# Mutations in a minibinder against a DUF3310 domain-containing protein

Target sequence: MTQYTYHLGTPEMFAGMSECVTHLFRSKLSSDVWGFNWAELWRQSLSDDWELIAQRERVTGINDDRLLASLNEFPLVSEKYPRHDNINHPLRYTKGDIECIDAIKAATVGKTGIEAVCVANVVKYLWRYEEKNGLEDVKKARWYLERLINELSEGE

Starting binder sequence: SNMTAREQLQERREKAMKEVIKIMEERAAAKGGPLSAEENVTLNTFLNLIGEADDPERILKAIKKKLN

A model of the two together, with the target as the first chain:
Amino acid sequence: MTQYTYHLGTPEMFAGMSECVTHLFRSKLSSDVWGFNWAELWRQSLSDDWELIAQRERVTGINDDRLLASLNEFPLVSEKYPRHDNINHPLRYTKGDIECIDAIKAATVGKTGIEAVCVANVVKYLWRYEEKNGLEDVKKARWYLERLINELSEGE
Amino acid sequence: SNMTAREQLQERREKAMKEVIKIMEERAAAKGGPLSAEENVTLNTFLNLIGEADDPERILKAIKKKLN
């Protein structure tokens, strides 16, 4: 069982969150709560619209062996291997060959209800963020992914 | 001044993260450009591993080995 030191807030505030989540922020606009890994926050700043409400740190131990196992299994993206066709038709093929709605259809096959809604929105916000609201759209995708995790956890 | 163990661990993590960024950016520069999308995914993966580590230098050593 993962153990934590809680620097702000209470353990109950992290209920249902991934063990990787170290920070909870509340939107000043919507009051929604989002969980973040601290490295995400270190590399990418949040706007003033977010308030830190909880923070925890994992107690040292065996978990680094799990991190090393993950690293050893992680395939390096081929930096010496140009993407097939990418010189002439990069990821913008997603605008010419496959539309976002088609990716949503494929991702939601066999899903219904709130699960299908969550998956559809995750795909939608990740498809367009570079051309739209950037980080804000990525956060929206996370919100729907976290909702999906909660729905699946309730089924257990 | 004395730093807490927590503050010391965070400084070690940030130092290791900065070193990985430098290594990845130098590799991309040697190929004539900024990090590609795929290289940024790889970098984010490495930073997340270091950020969760209790021994960030051990993780950094393994990352360097994997890159070489």

All structures and effects reported here are computed predictions, not measurements.

## Helix 1 and the flanking contacts

The first variant combines M17A and N44D. Binder Met17, in helix 1, packs against target Trp38, Ala39 and Trp42, while Asn44, in helix 2, hydrogen-bonds to target Arg43. With both mutations, the binder is expected to bind more tightly, and this variant becomes the incumbent. In a shifted pose, Ala17 touches only Trp42 and Asp44 forms a salt bridge with Arg43. Binder Arg13 also pairs with target Glu57, and Leu47 reaches target Ala39. Charge pairing and a smaller side chain may both help.

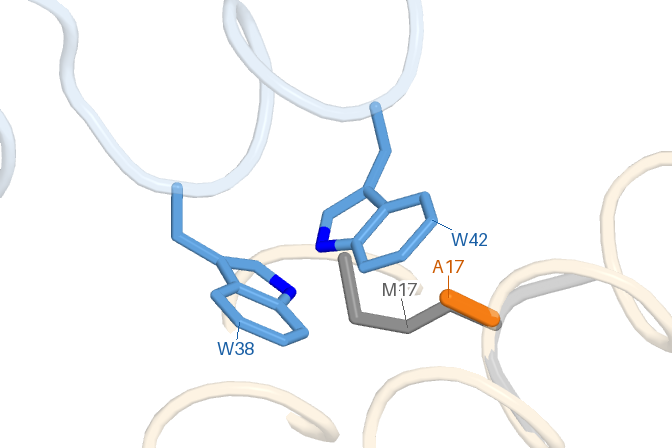
M17A near target Trp38 and Trp42 (blue), with the old side chain gray, the new one orange and the old binder laid onto the new pose. These views use one predicted model apiece and draw its polar contacts as dashes; only those that persist from model to model count as bonds in the text.

R6N replaces a helix 1 arginine that packs and hydrogen-bonds with target His7, and I63W replaces a helix 3 isoleucine resting on target Leu71. The predicted annotation for the pair is affinity-reducing. Neither new residue keeps a steady contact, the pose moves, and binder Lys66 loses its hydrogen bonds to the backbone of target Leu71 and Phe74. Asparagine may be too short, or tryptophan too bulky.

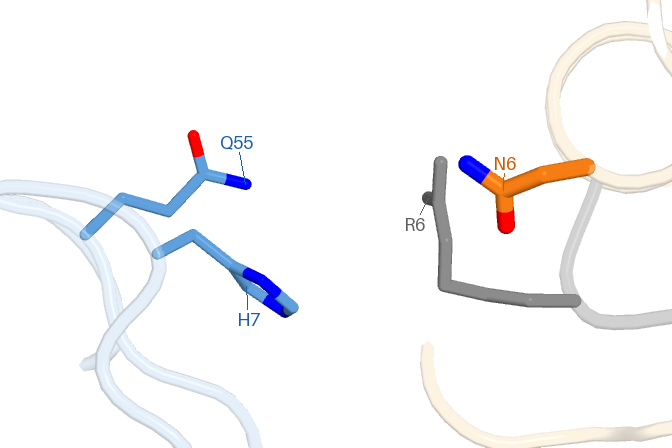
R6N beside target His7 and Gln55.

D54E lengthens an acidic loop residue that bonds through its backbone to target Asp64, close to that residue's negative charge. The modeled complex suggests essentially unchanged binding, so the incumbent stays. Glu54 keeps the backbone bond but lies near target Glu57, apparently trading one repulsion for another.

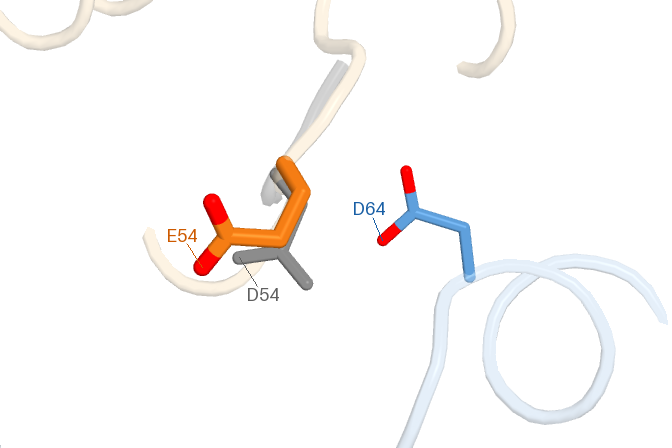
D54E beside target Asp64.

R6L and I21L both alter helix 1, where Arg6 contacts target His7 and Ile21 packs against target Trp42. In terms of predicted binding, the pair is neither a gain nor a loss, and it is not retained. The pose shifts, but each leucine keeps its predecessor's packing partner. The hydrogen bond to His7 disappears, suggesting that it is dispensable.

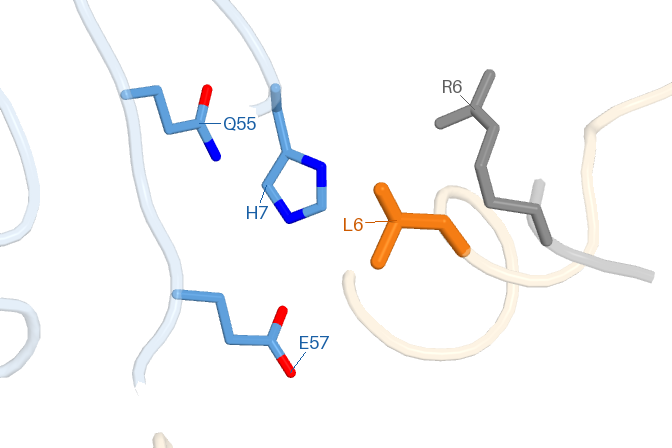
R6L with target His7, Gln55 and Glu57.

## The packing face of the helices

E14M changes a helix 1 glutamate lying against target Trp42, and L47Y changes a helix 2 leucine that contacts target Ala39 and Arg43. For this variant, predicted binding deteriorates sharply. No reliable pose emerges. A tyrosine ring may not fit against the target helix, although the methionine could also be responsible.

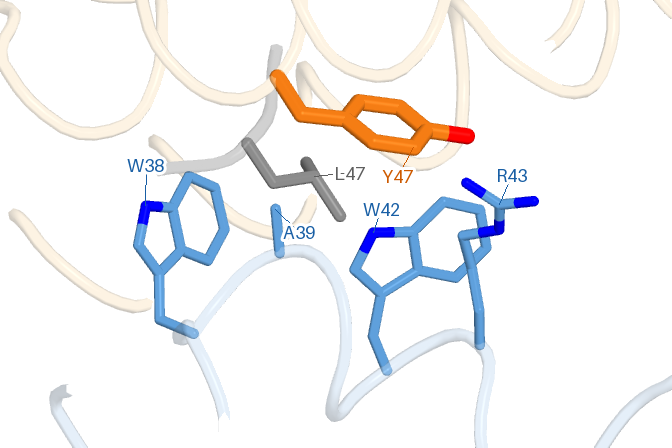
L47Y with target Trp38, Ala39, Trp42 and Arg43.

K66Y replaces a helix 3 lysine that packs against target Leu71, Phe74 and Leu76 and hydrogen-bonds to the backbone of Leu71, Asn72 and Phe74. With K66Y, the binder is expected to bind less tightly. Tyr66 keeps the packing partners, but the pose shifts and its hydrogen bonds go to target Phe74, Pro75 and Leu76. Lysine's flexible, charged tip probably suits the backbone carbonyls at the end of this target helix better.

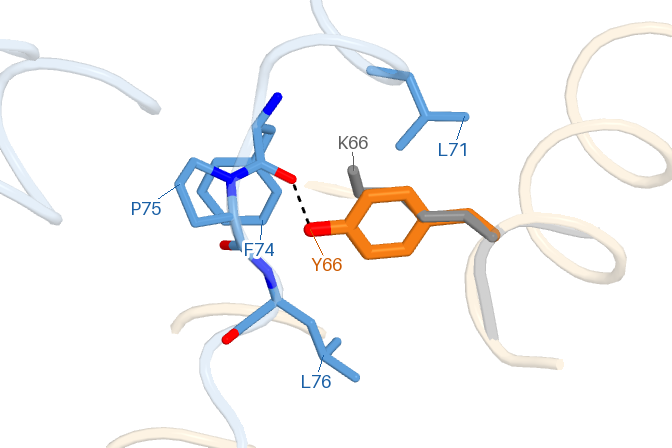
K66Y with target Leu71, Phe74, Pro75 and Leu76, the old binder laid onto the new pose.

A17M restores methionine where the binder's alanine touches target Trp42, and T45V replaces a helix 2 threonine packed against target Phe74. The computed annotation is affinity-reducing. In an altered pose, Met17 regains target Trp38 and Val45 still meets Phe74. The result is consistent with a preference for a small residue at binder position 17, but the valine's share is unknown.

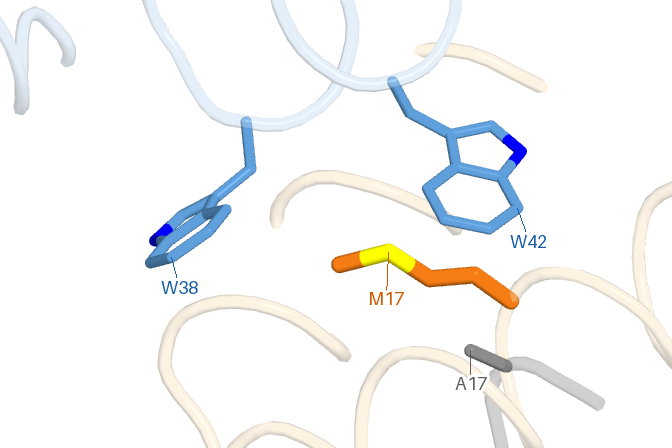
A17M beside target Trp38 and Trp42.

F46N and N48G fall in helix 2, where Phe46 packs against target Leu71 and Asn48 only grazes target Trp38 and Ala39. Modeling suggests that the pair greatly loosens binding, leaving the binder without a dependable placement. Asparagine removes a large nonpolar surface, and glycine tends to destabilize helices, so either could account for this.

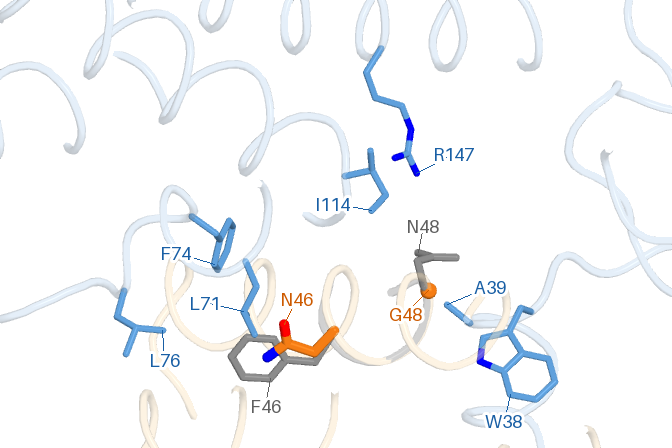
F46N and N48G laid onto the earlier design's pose, with target residues including Trp38, Ala39, Leu71 and Phe74.

D44L and D55K remove two binder aspartates: Asp44, which pairs with target Arg43, and loop residue Asp55, whose backbone bonds to target Asp64. In terms of predicted binding, this is a large step backward. The complex cannot be modeled with confidence. Leucine cannot form the salt bridge, a plausible cause, though the charge reversal in the loop may contribute.

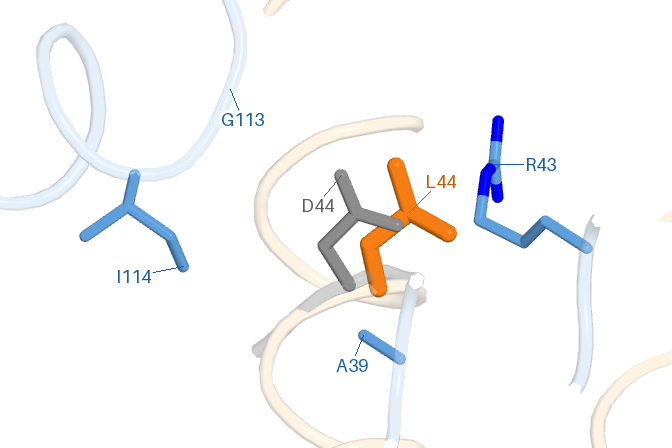
D44L laid onto the earlier design's pose, with target Ala39, Arg43, Gly113 and Ile114.

L47F and L49K replace two helix 2 leucines, the first contacting target Ala39 and Arg43, the second target Leu67 and Leu71. For this variant, binding is predicted to deteriorate severely, and again no trustworthy pose results. Phenylalanine may crowd its site, as tyrosine may have, while lysine brings a charge to a nonpolar patch.

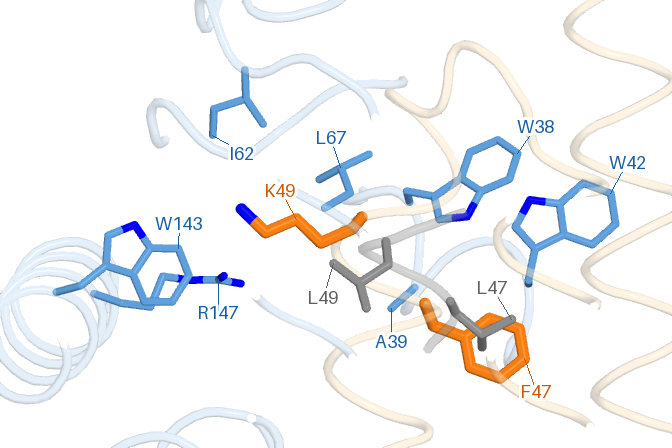
L47F and L49K laid onto the earlier design's pose, with target residues including Trp38, Ala39, Trp42 and Leu67.

## Contacts with the target strands

R6F and R13K exchange two helix 1 arginines. Arg6 contacts target His7, while Arg13 packs against target Trp38 and pairs with target Glu57. With these mutations, the binder is expected to bind much more tightly, making this the new incumbent. Phe6 packs against His7 and target Gln55, and Lys13 moves onto target Trp42, which binder Glu14 leaves. The ring may cover the strand surface well, and lysine may fit beside Trp42, but their contributions cannot be separated.

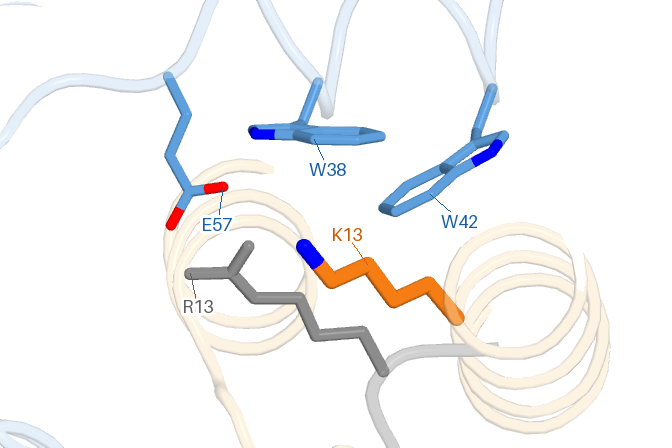
R13K with target Trp38, Trp42 and Glu57.

D54K reverses the charge of the binder's loop aspartate, which now sits near both Glu57 and Asp64 of the target and bonds to Asp64 through its backbone. The predicted annotation is affinity-enhancing, and the mutation is carried forward. Lys54 keeps the backbone bond and forms a salt bridge with Glu57. Repulsion apparently becomes attraction, a change that glutamate could not provide.

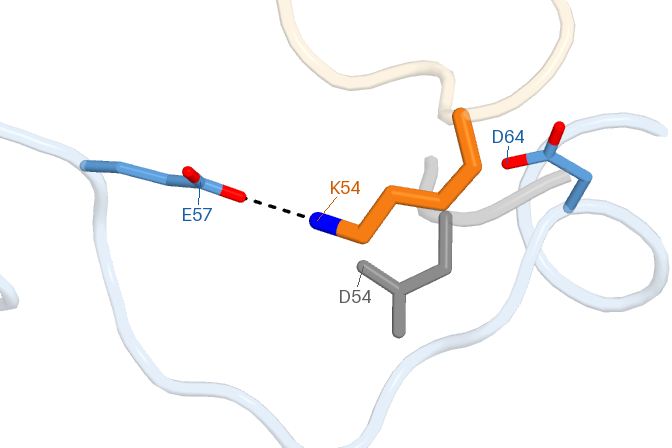
D54K with target Glu57 and Asp64.

## Helix 2 around target Arg43

L43Q places a polar amide where a binder leucine packs against target Arg43. The modeled complex suggests much looser binding. Gln43 scarcely reaches the arginine, and hydrogen bonds from binder Asn40 to Arg43 and from binder Gln10 to target Gln55 disappear. Leucine probably supports the arginine's aliphatic stem, positioning its tip for polar partners.

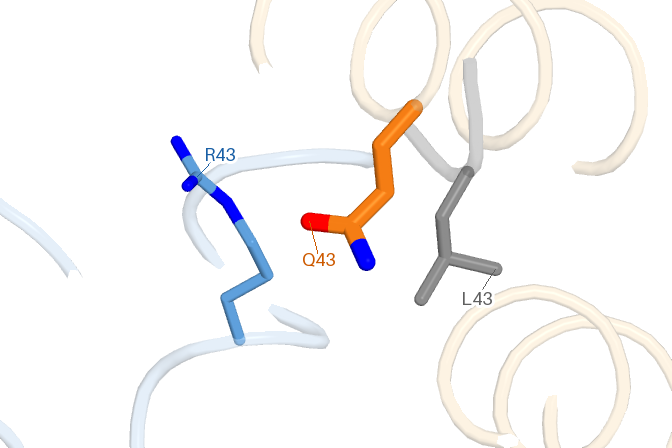
L43Q beside target Arg43.

L47V shortens the binder leucine that now touches target Ala39, Trp42 and Arg43. In terms of expected binding, it is a major step backward. Val47 packs against target Trp38, Ala39 and Trp42 but misses Arg43. Binder Lys13 leaves Trp42 and Asp44 leaves Ala39, although new contacts appear elsewhere. A shorter side chain, branched next to the backbone, seems to fill this site poorly.

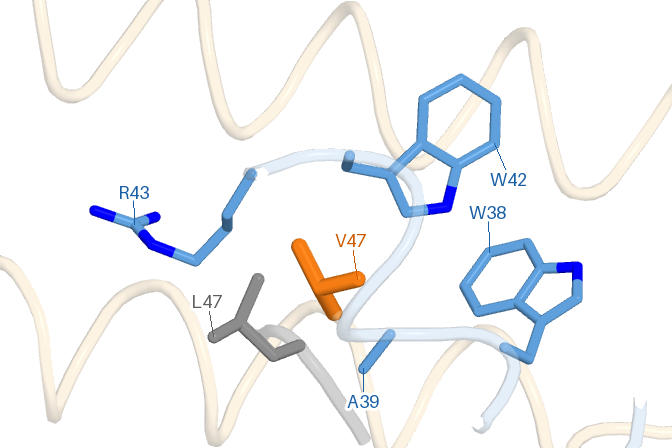
L47V with target Trp38, Ala39, Trp42 and Arg43.

N40S shortens the helix 2 asparagine that hydrogen-bonds to target Arg43, and K54R replaces the loop lysine paired with target Glu57. For this variant, computed binding deteriorates markedly. Ser40 makes only marginal contact, and Arg54 gives up the salt bridge to bond with the backbone of target Thr60 and Ile62. Either loss could matter, and positive charge alone evidently does not secure the Glu57 pairing.

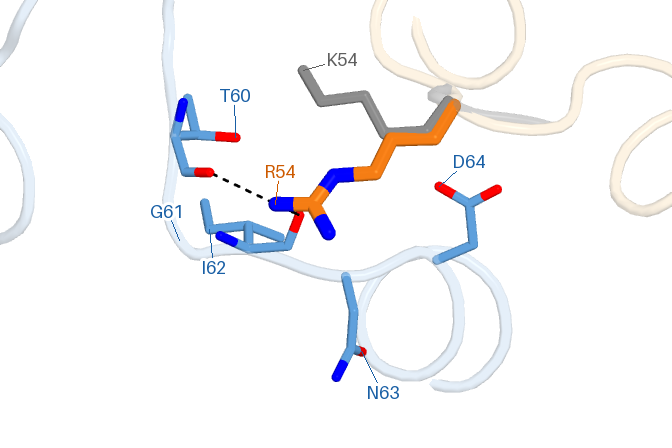
K54R with target residues Thr60 through Asp64, the old binder laid onto the new pose.

L35V alters a binder loop leucine that brushes target Arg43, and E38M replaces a helix 2 glutamate that packs and forms a salt bridge with target Arg83. With both, the binder is expected to bind far less tightly. Val35 has no lasting contact, Met38 lies against target Val77, and binder Lys13 and Ile50 both leave target Trp42. Loss of the salt bridge is a plausible cause, though it is not isolated.

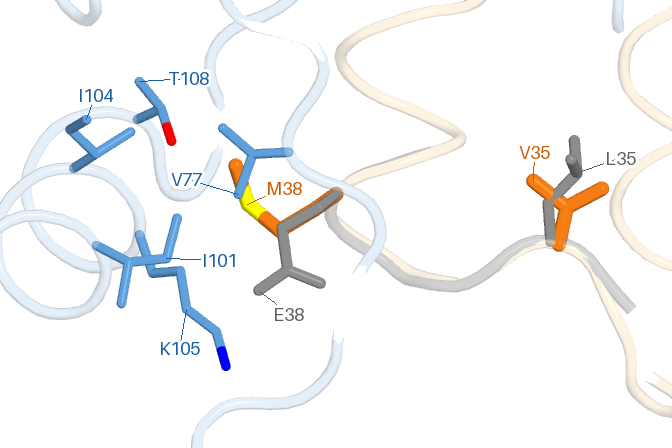
E38M and L35V with target residues including Val77, Ile101 and Ile104, the old binder laid onto the new pose.

D44E adds one methylene to the binder aspartate that touches target Ala39 and pairs with target Arg43. The predicted annotation is strongly affinity-reducing. Glu44 forms no salt bridge and hardly meets Ala39, and in the shifted pose binder Lys13 and Leu47 lose target Trp42. Together with the leucine variant, this suggests that the site requires both the charge and the short reach of aspartate.

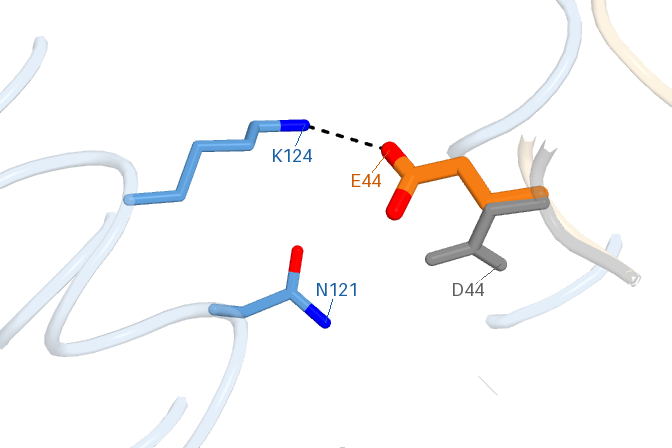
D44E with target Asn121 and Lys124, the old binder laid onto the new pose.

E38K reverses the binder charge paired with target Arg83, and L47I swaps the leucine on target Ala39, Trp42 and Arg43 for its isomer. The modeled complex suggests that the pair loosens binding considerably. Lys38 loses Arg83 and only skims target Val77. Ile47 keeps all three partners and adds target Trp38, though binder Ile50 leaves Trp42. Charge repulsion is a likely factor, but isoleucine shares valine's branching and may also carry a cost.

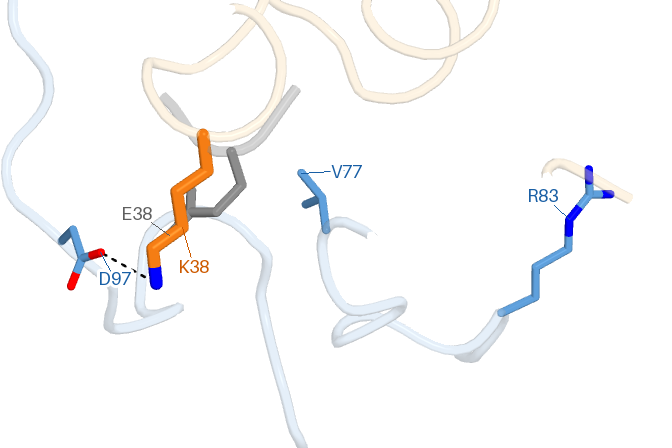
E38K with target Val77, Arg83 and Asp97.

## What the predictions favor

The best design carries R6F, R13K, M17A, N44D and D54K. Its interface is modeled with confidence, and it is predicted to bind much more tightly than the starting binder.

Final binder sequence: SNMTAFEQLQERKEKAAKEVIKIMEERAAAKGGPLSAEENVTLDTFLNLIGEAKDPERILKAIKKKLN

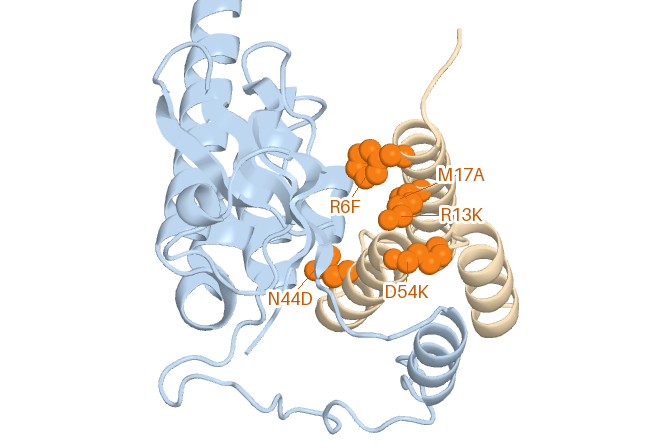
The final complex, with the target pale blue, the binder pale orange and side chains that differ from the start shown as orange spheres.

The predictions favor a closely fitted helix 2 against target Ala39, Trp42 and Arg43, with leucine at binder positions 43 and 47 and aspartate at 44. They also favor lysine at 54, facing target Glu57, and at 66, facing the backbone around target Leu71 and Phe74. Each of these preferences rests on a single mutation.

Paired mutations give less certain support for binder Phe6 on target His7 and Gln55, and for Lys13 and a small residue at 17 on target Trp42. The same caution applies to binder Glu38 opposite target Arg83, Asn40 at target Arg43, and nonpolar Phe46, Leu49 and Ile63 over the patch formed by target Leu67 and Leu71.

The models argue against an acid at binder position 54, a polar residue at 43, and probably aromatic or β-branched residues at 47. Even conservative exchanges such as D44E and L47V carry large predicted costs, so side-chain length and shape appear to matter here as much as chemical class.